Biochemist: The target is a Zn-ribbon domain-containing OB-fold protein from Heimdallarchaeum: MESILNSFIEGLKNEKILYNRCNQCKKNFLPPTYHCPTCGNDKLEIKEAQKEGTIETFTVVHVAPTDFVKEAPYIVGIVQLNDDLRIMARIKSTQNENINVGDKVKAAFDKKKQDASILFFTF

The starting minibinder is: DEEIIRAPPPEGMSSIQDKQLAALRVVLDRYGTELPEYASMEVDDNKVRLYARVGGRRVRVEIN

Co-folded model of the target and the binder:
């Protein structure tokens, strides 16, 4: 496992969303890398994102394998944090309501064993 | 090491949102119920690129 990925996972375990910014092309991205996926430059920063954002787009996943039938349907979407960081993640409604583009969401952190992941909840 | 998937834009008038949805569907359909880890989307010049890590693999989806 790459050491830069480990630092981002540790960030998530501490409820911090770290991301890369390329100092050459100014793109913000995940997963973390040593070279910008857009321009190839290695002048990268590690920055911390806001934990609140807005839903930019989403889709509903209805079809699940037998092992996941209890979790379907579920929502996956793009959440815009900061001006230029767009994260793909599951989205859940806190109040059992339909979600809409433009709705505000807050990050939640699922910390399991060797890994961590981000979920977003409407609020 | 990185799998690159280039898909055509949706037919008809293609907004950026349509292309974002297309990129999401490419990943979801190809990798089943494995959710991307640490994934982000770049929108630039009416093009969409989704960068993801799925099951330890790096994946890039491009919609022009």
């Amino acid at each position: 496992m790459e050491s830069i990925l480990n630092s981002f996972i540790e960030g998530l375990k501490n409820e911090k969303i770290l991301y890369n910014r390329c100092n050459q092309c100014k793109k913000n991205f995940l997963p973390p890398t040593y070279h910008c996926p857009t321009c190839g430059n290695d002048k990268l920063e590690i920055k911390e994102a806001q934990k609140e954002g807005t839903i930019e787009t989403f889709t509903v996943v209805h079809v699940a394998p037998t092992d996941f039938v209890k979790e379907a349907p579920y929502i996956v979407g793009i959440v815009q944090l900061n001006d230029d960081l767009r994260i793909m993640a599951r989205i859940k409604s806190t109040q059992n309501e339909n979600i809409n583009v433009g709705d505000k969401v807050k990050a939640a952190f699922d910390k399991k064993k060797q890994d961590a992941s981000i979920l977003f909840f409407t609020f | 090491d990185e799998e690159i998937i280039r898909a055509p834009p949706p037919e008809g008038m293609s907004s950026i949102q349509d292309k974002q949805l297309a990129a999401l569907r490419v990943v979801l359909d190809r990798y089943g119920t494995e959710l991307p880890e640490y994934a982000s989307m770049e929108v630039d010049d009416n093009k969409v690129r989704l960068y993801a890590r799925v099951g330890g693999r790096r994946v890039r989806v491009e919609i022009n």

Structural biologist: All structures and binding changes here are computed predictions, not laboratory measurements.

Biochemist: Suppose the binder carries Y to H at position 38. Is it predicted to bind more poorly?

Structural biologist: Yes, far more poorly. On the binder's second strand, Y38 rests against target L5, L12 and P31 and hydrogen-bonds to D115 and the A116 backbone. Histidine yields no reliable pose, perhaps being too small and polar for this greasy patch.

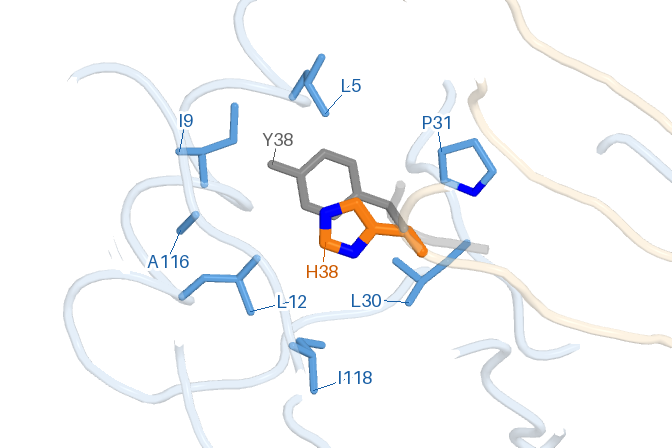
Y to H at position 38, overlaid on the earlier pose near target L5, L12 and P31, with the old side chain gray, the new orange and target residues blue. In every panel, a dashed line is a polar contact in that particular model; the text counts only contacts that most of the models share.

Biochemist: How does M to D at position 41 change predicted binding?

Structural biologist: It erodes it severely. Binder M41, on the same strand, touches target I78 and pairs backbones with R86. Aspartate leaves the complex uncertain, probably because it puts charge against a hydrophobic side chain.

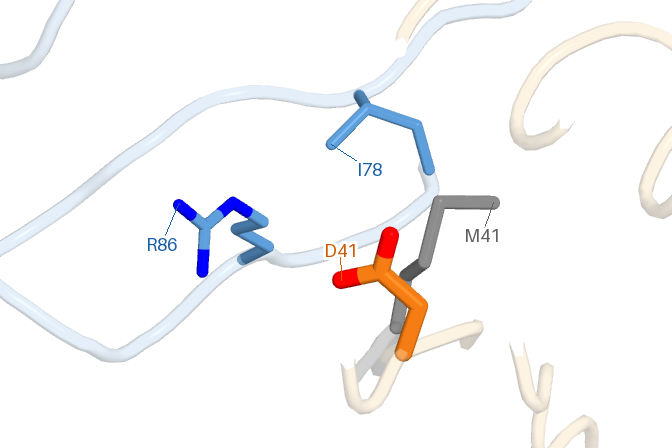
M to D at position 41, overlaid on the earlier pose near target I78 and R86.

Biochemist: What is expected from L to A at position 28 with V to H at position 43?

Structural biologist: Binding is likely much impaired relative to the reference, our best design so far. The binder's helical L28 covers target V61, V76 and M88, while its strand residue V43 meets R86. No dependable pose remains. Lost hydrophobic packing is plausible, but either mutation could be responsible.

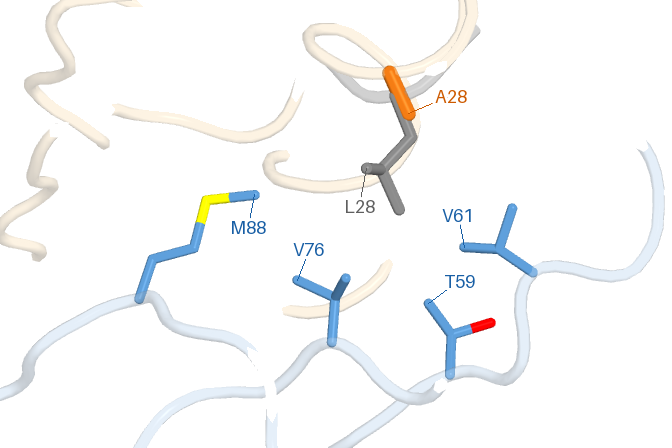
L to A at position 28, overlaid on the earlier pose near target V61, V76 and M88.

Biochemist: Would A to M at position 39 improve our hit?

Structural biologist: No, it is a large predicted setback, with no trustworthy placement. Binder A39 lies against target M88, and their backbones hydrogen-bond. Such close strand pairing probably leaves little room for a long side chain.

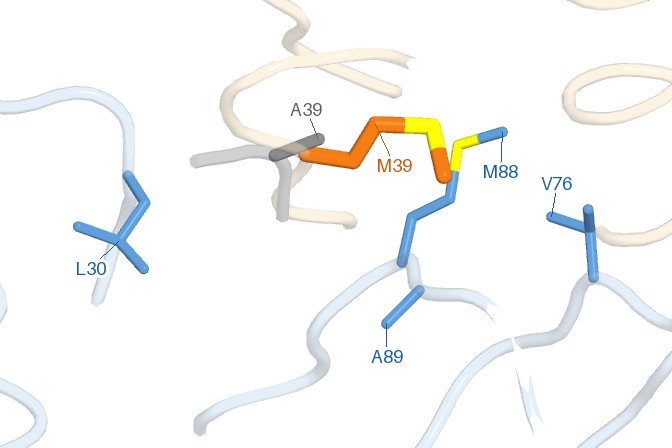
A to M at position 39, overlaid on the earlier pose near target L30 and M88.

Biochemist: Is M to W at position 41 a predicted gain, loss or neutral?

Structural biologist: A large loss, without a convincing pose. Tryptophan is hydrophobic like methionine, but its rigid rings may not fit beside target I78 while preserving the backbone pairing with R86.

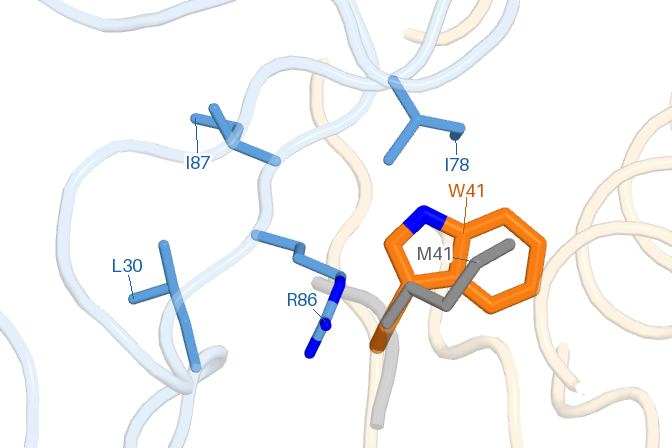
M to W at position 41, near target I78 and R86.

Biochemist: With Q to L at position 20, would we expect a poorer binder?

Structural biologist: Yes, much poorer, and its placement is unresolved. The binder's helical Q20 hydrogen-bonds to target E56 and leans on T57. Leucine cannot form that bond and may sit badly beside the acid.

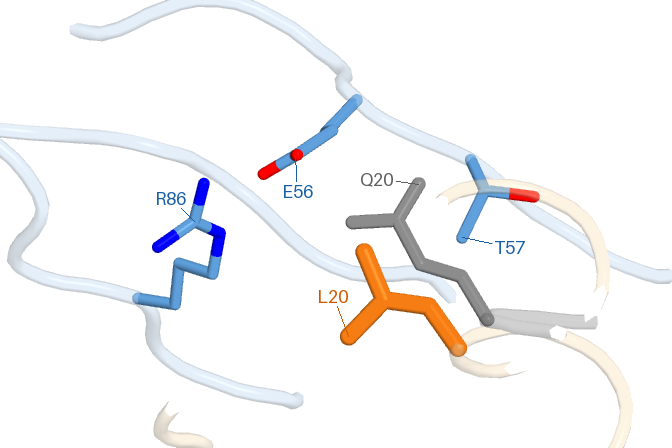
Q to L at position 20, near target E56, T57 and R86.

Biochemist: What does Q to A at position 20 do to modelled binding?

Structural biologist: It erodes it, though a pose survives. Alanine only grazes target T57 and loses the E56 bond, again suggesting that glutamine's amide matters. Elsewhere, binder V43 and D44 gain contacts with target K27, while binder E42 loses its salt bridge there.

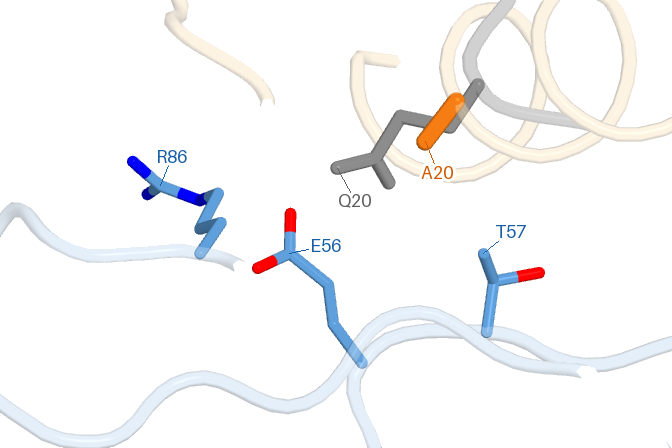
Q to A at position 20, near target E56 and T57.

Biochemist: What is the forecast for L to Y at position 24?

Structural biologist: Binding is likely far weaker than the reference's. The binder's helical L24 nestles against target G77, I78 and M88. Tyrosine gives no credible pose, presumably overfilling that space.

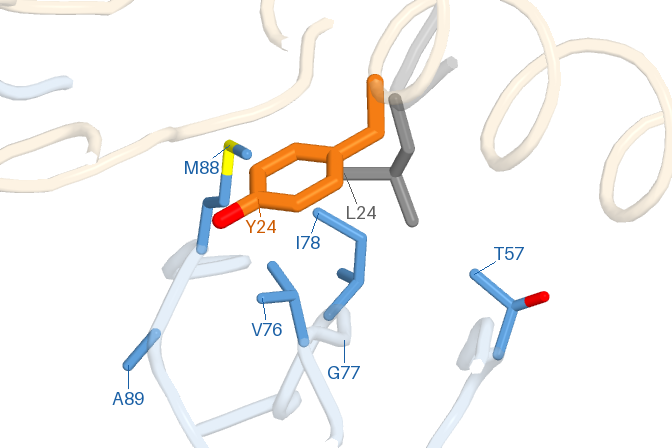
L to Y at position 24, overlaid on the earlier pose near target G77, I78 and M88.

Biochemist: Would M to A at position 41 with E to D at position 42 be an upgrade?

Structural biologist: No, a predicted setback. Binder A41 keeps the backbone bond to target R86 but loses I78, which binder Q20 now touches. Binder D42 keeps the salt bridge to target K27 but loses the T38 hydrogen bond. Either shortening could be costly.

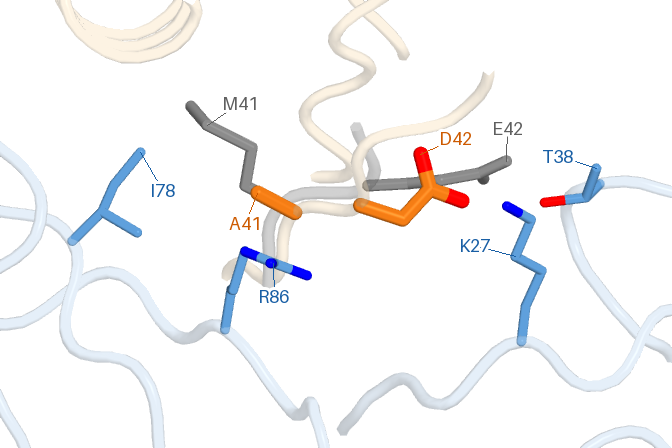
M to A at position 41 and E to D at position 42, near target K27, T38, I78 and R86.

Biochemist: Gain, loss or neutral for R to E at position 53 with R to Y at position 58?

Structural biologist: A large predicted loss, leaving the docking uncertain. On the binder's third and fourth strands, R53 lies against target L5 and P31, and R58 hydrogen-bonds to the P32 backbone. Both interactions may depend on arginine's reach, but this round cannot separate them.

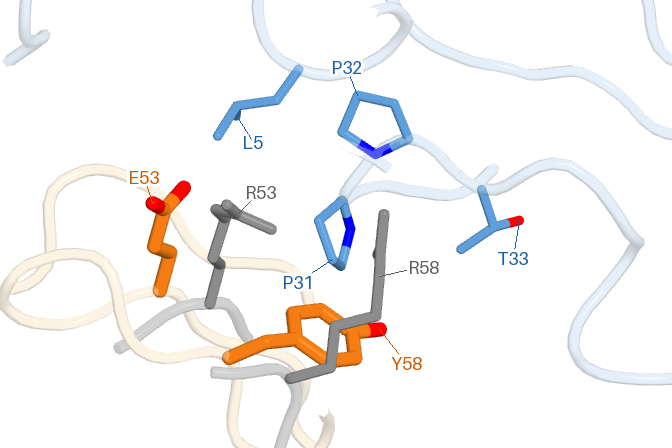
R to E at position 53 and R to Y at position 58, near target L5, P31 and P32.

Biochemist: Suppose we have A to R at position 39 and R to E at position 53. Is predicted binding poorer?

Structural biologist: Yes, far poorer, with no reliable pose. Arginine may crowd target M88, as suspected for methionine, while glutamate brings an acid toward target L5 and P31. Neither is tested alone.

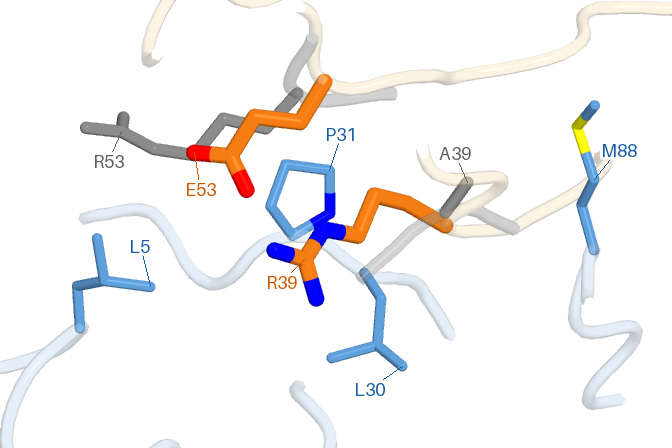
A to R at position 39 and R to E at position 53, overlaid on the earlier pose near target L5, P31 and M88.

Biochemist: How does L to I at position 24 affect computed binding?

Structural biologist: It boosts it, making this the reference. Isoleucine keeps target G77, I78 and M88. Binder L21 gains target F58 and binder R25 hydrogen-bonds to T59, though binder L28 loosens from V61 and M88. Different branching at the same size may seat the helix better.

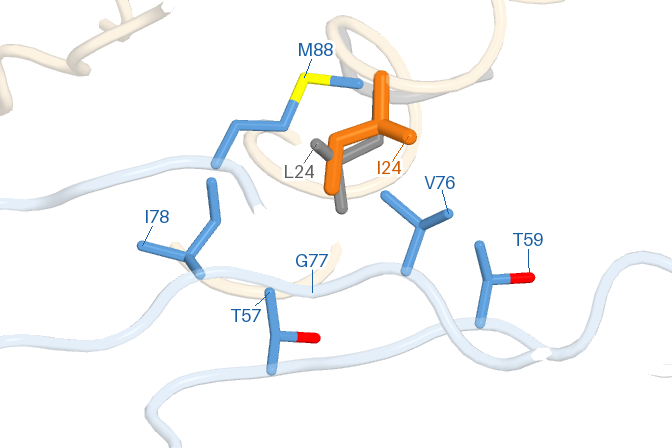
L to I at position 24, near target G77, I78 and M88.

Biochemist: What is expected from L to R at position 21 with E to I at position 42?

Structural biologist: Binding is likely improved, and both carry forward. The binder's helical R21 retains packing on target T57 and F58 and adds a hydrogen bond to T57. Binder I42 gives up the K27 salt bridge and T38 bond, but lies against target K27 and F29. Meanwhile, binder Y38 loses target L12 and binder R53 loses L5. The extra bond or the nonpolar contact could explain the gain.

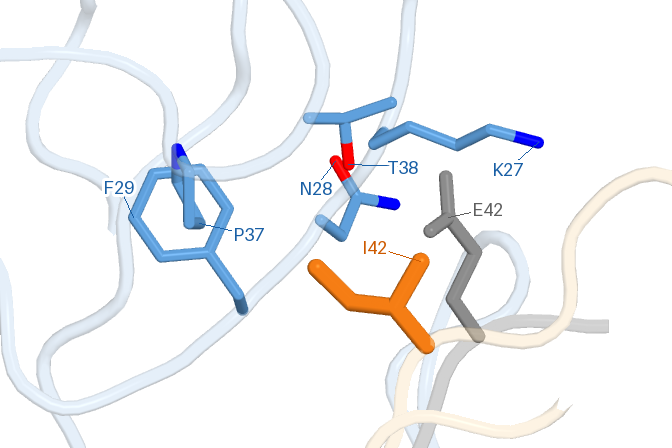
E to I at position 42, near target K27, F29 and T38.

Biochemist: Would L to I at position 28 with S to D at position 40 improve on that reference?

Structural biologist: No, it is a major predicted setback, with no dependable pose. Binder L28 only skims target V61, V76 and M88 in the reference, while the strand residue S40 touches target L30 and hydrogen-bonds to its backbone. Aspartate may suit that snug site poorly, though isoleucine could contribute.

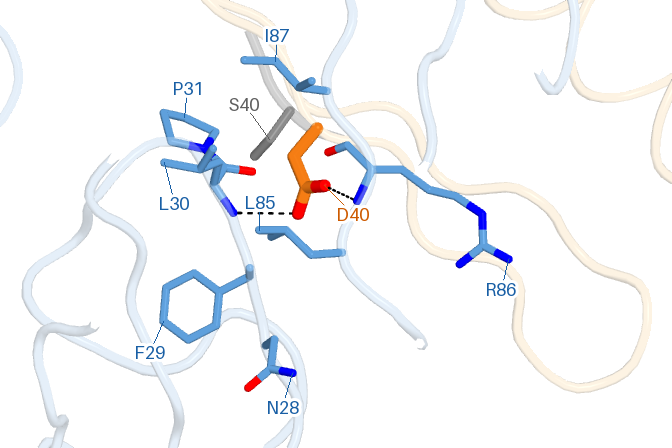
S to D at position 40, near target F29, L30 and P31.

Biochemist: How would you label Q to R at position 17?

Structural biologist: Neutral in the prediction, so the reference stands. This binder helix position trades packing on target T57 for contact and a salt bridge with E56, while binder Q20 loses I78. These changes may cancel.

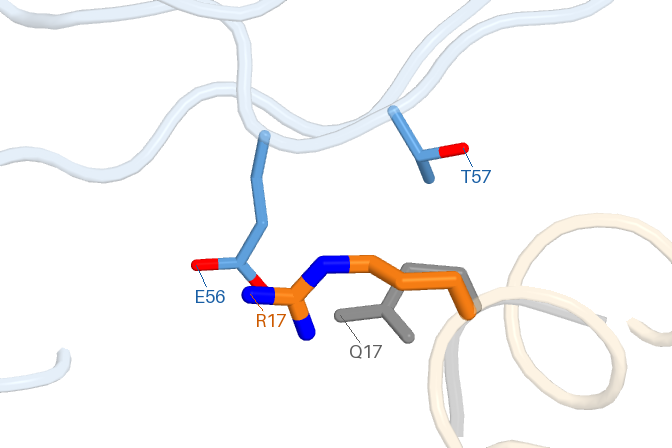
Q to R at position 17, near target E56 and T57.

Biochemist: Would T to G at position 33 make a poorer binder?

Structural biologist: No, a better one is predicted, and it becomes the reference. This binder loop residue loses target V61 but keeps its backbone bond to Y74. Binder L28 now packs against target V76 and M88, and binder Y38 against L30. Glycine's flexibility may let them settle closer.

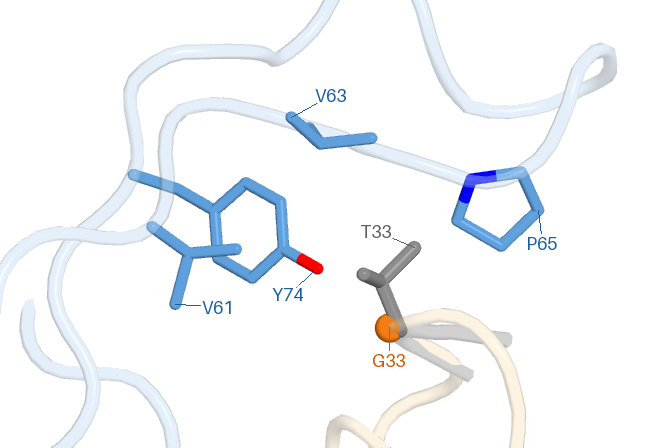
T to G at position 33, near target V61 and Y74.

Biochemist: On this reference, how does Q to R at position 17 change predicted binding?

Structural biologist: It leaves binding about as is, and is not retained. Arginine keeps target T57 and adds packing, a salt bridge and a hydrogen bond to the backbone at E56. The contacts do not explain the lack of benefit.

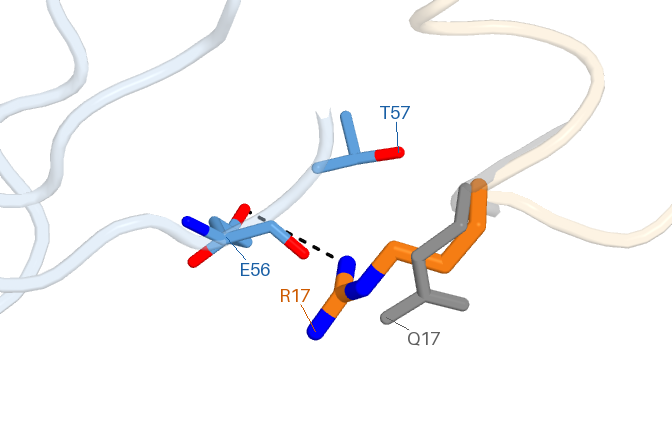
Q to R at position 17, beside target E56 and T57.

Biochemist: What is the expected outcome of Q to R at position 20?

Structural biologist: Binding is likely impaired. Arginine forms a salt bridge with target E56, but loses packing on T57 and I78 and approaches the positive R86. Binder E37 also loses its backbone bond to target I118. Repulsion and lost packing may outweigh the bridge.

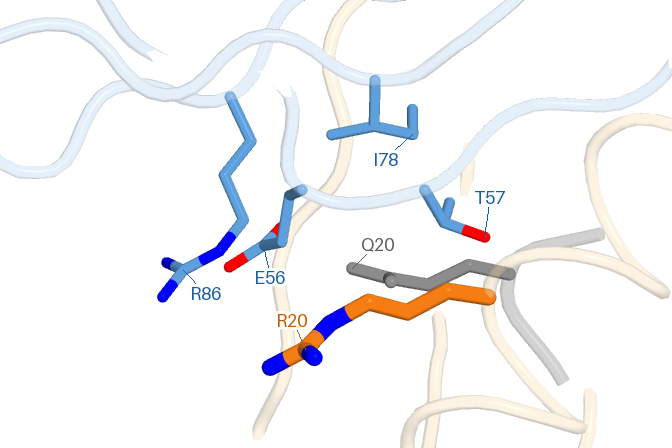
Q to R at position 20, near target E56, T57, I78 and R86.

Biochemist: Which design is best overall?

Structural biologist: It combines L to R at position 21, L to I at position 24, T to G at position 33 and E to I at position 42. Its interface is confidently modelled and its predicted binding far better than at the start: DEEIIRAPPPEGMSSIQDKQRAAIRVVLDRYGGELPEYASMIVDDNKVRLYARVGGRRVRVEIN

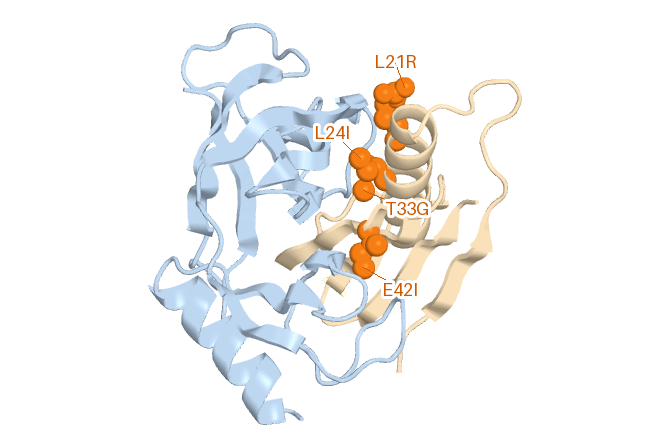
The final complex, with target pale blue, binder pale orange and side chains differing from the start as orange spheres.

Biochemist: What does this target want from a binder?

Structural biologist: The predictions favor a strand pairing with target R86, M88 and I118, beside a helix covering V76, I78 and M88. On that binder strand, they favor tyrosine at 38, small residues at 39 and 40, and methionine at 41. On the helix, they favor glutamine at 20 for target E56, isoleucine at 24 and probably leucine at 28, with glycine at 33 in the following loop. Arginine at 21 and isoleucine at 42 are supported only as a pair.

They disfavor bulky rings at 24 and 41, long side chains at 39, and acid at 41 or possibly 40 and 53. An added salt bridge to target E56 brings no predicted benefit from position 17 and comes with a loss from position 20.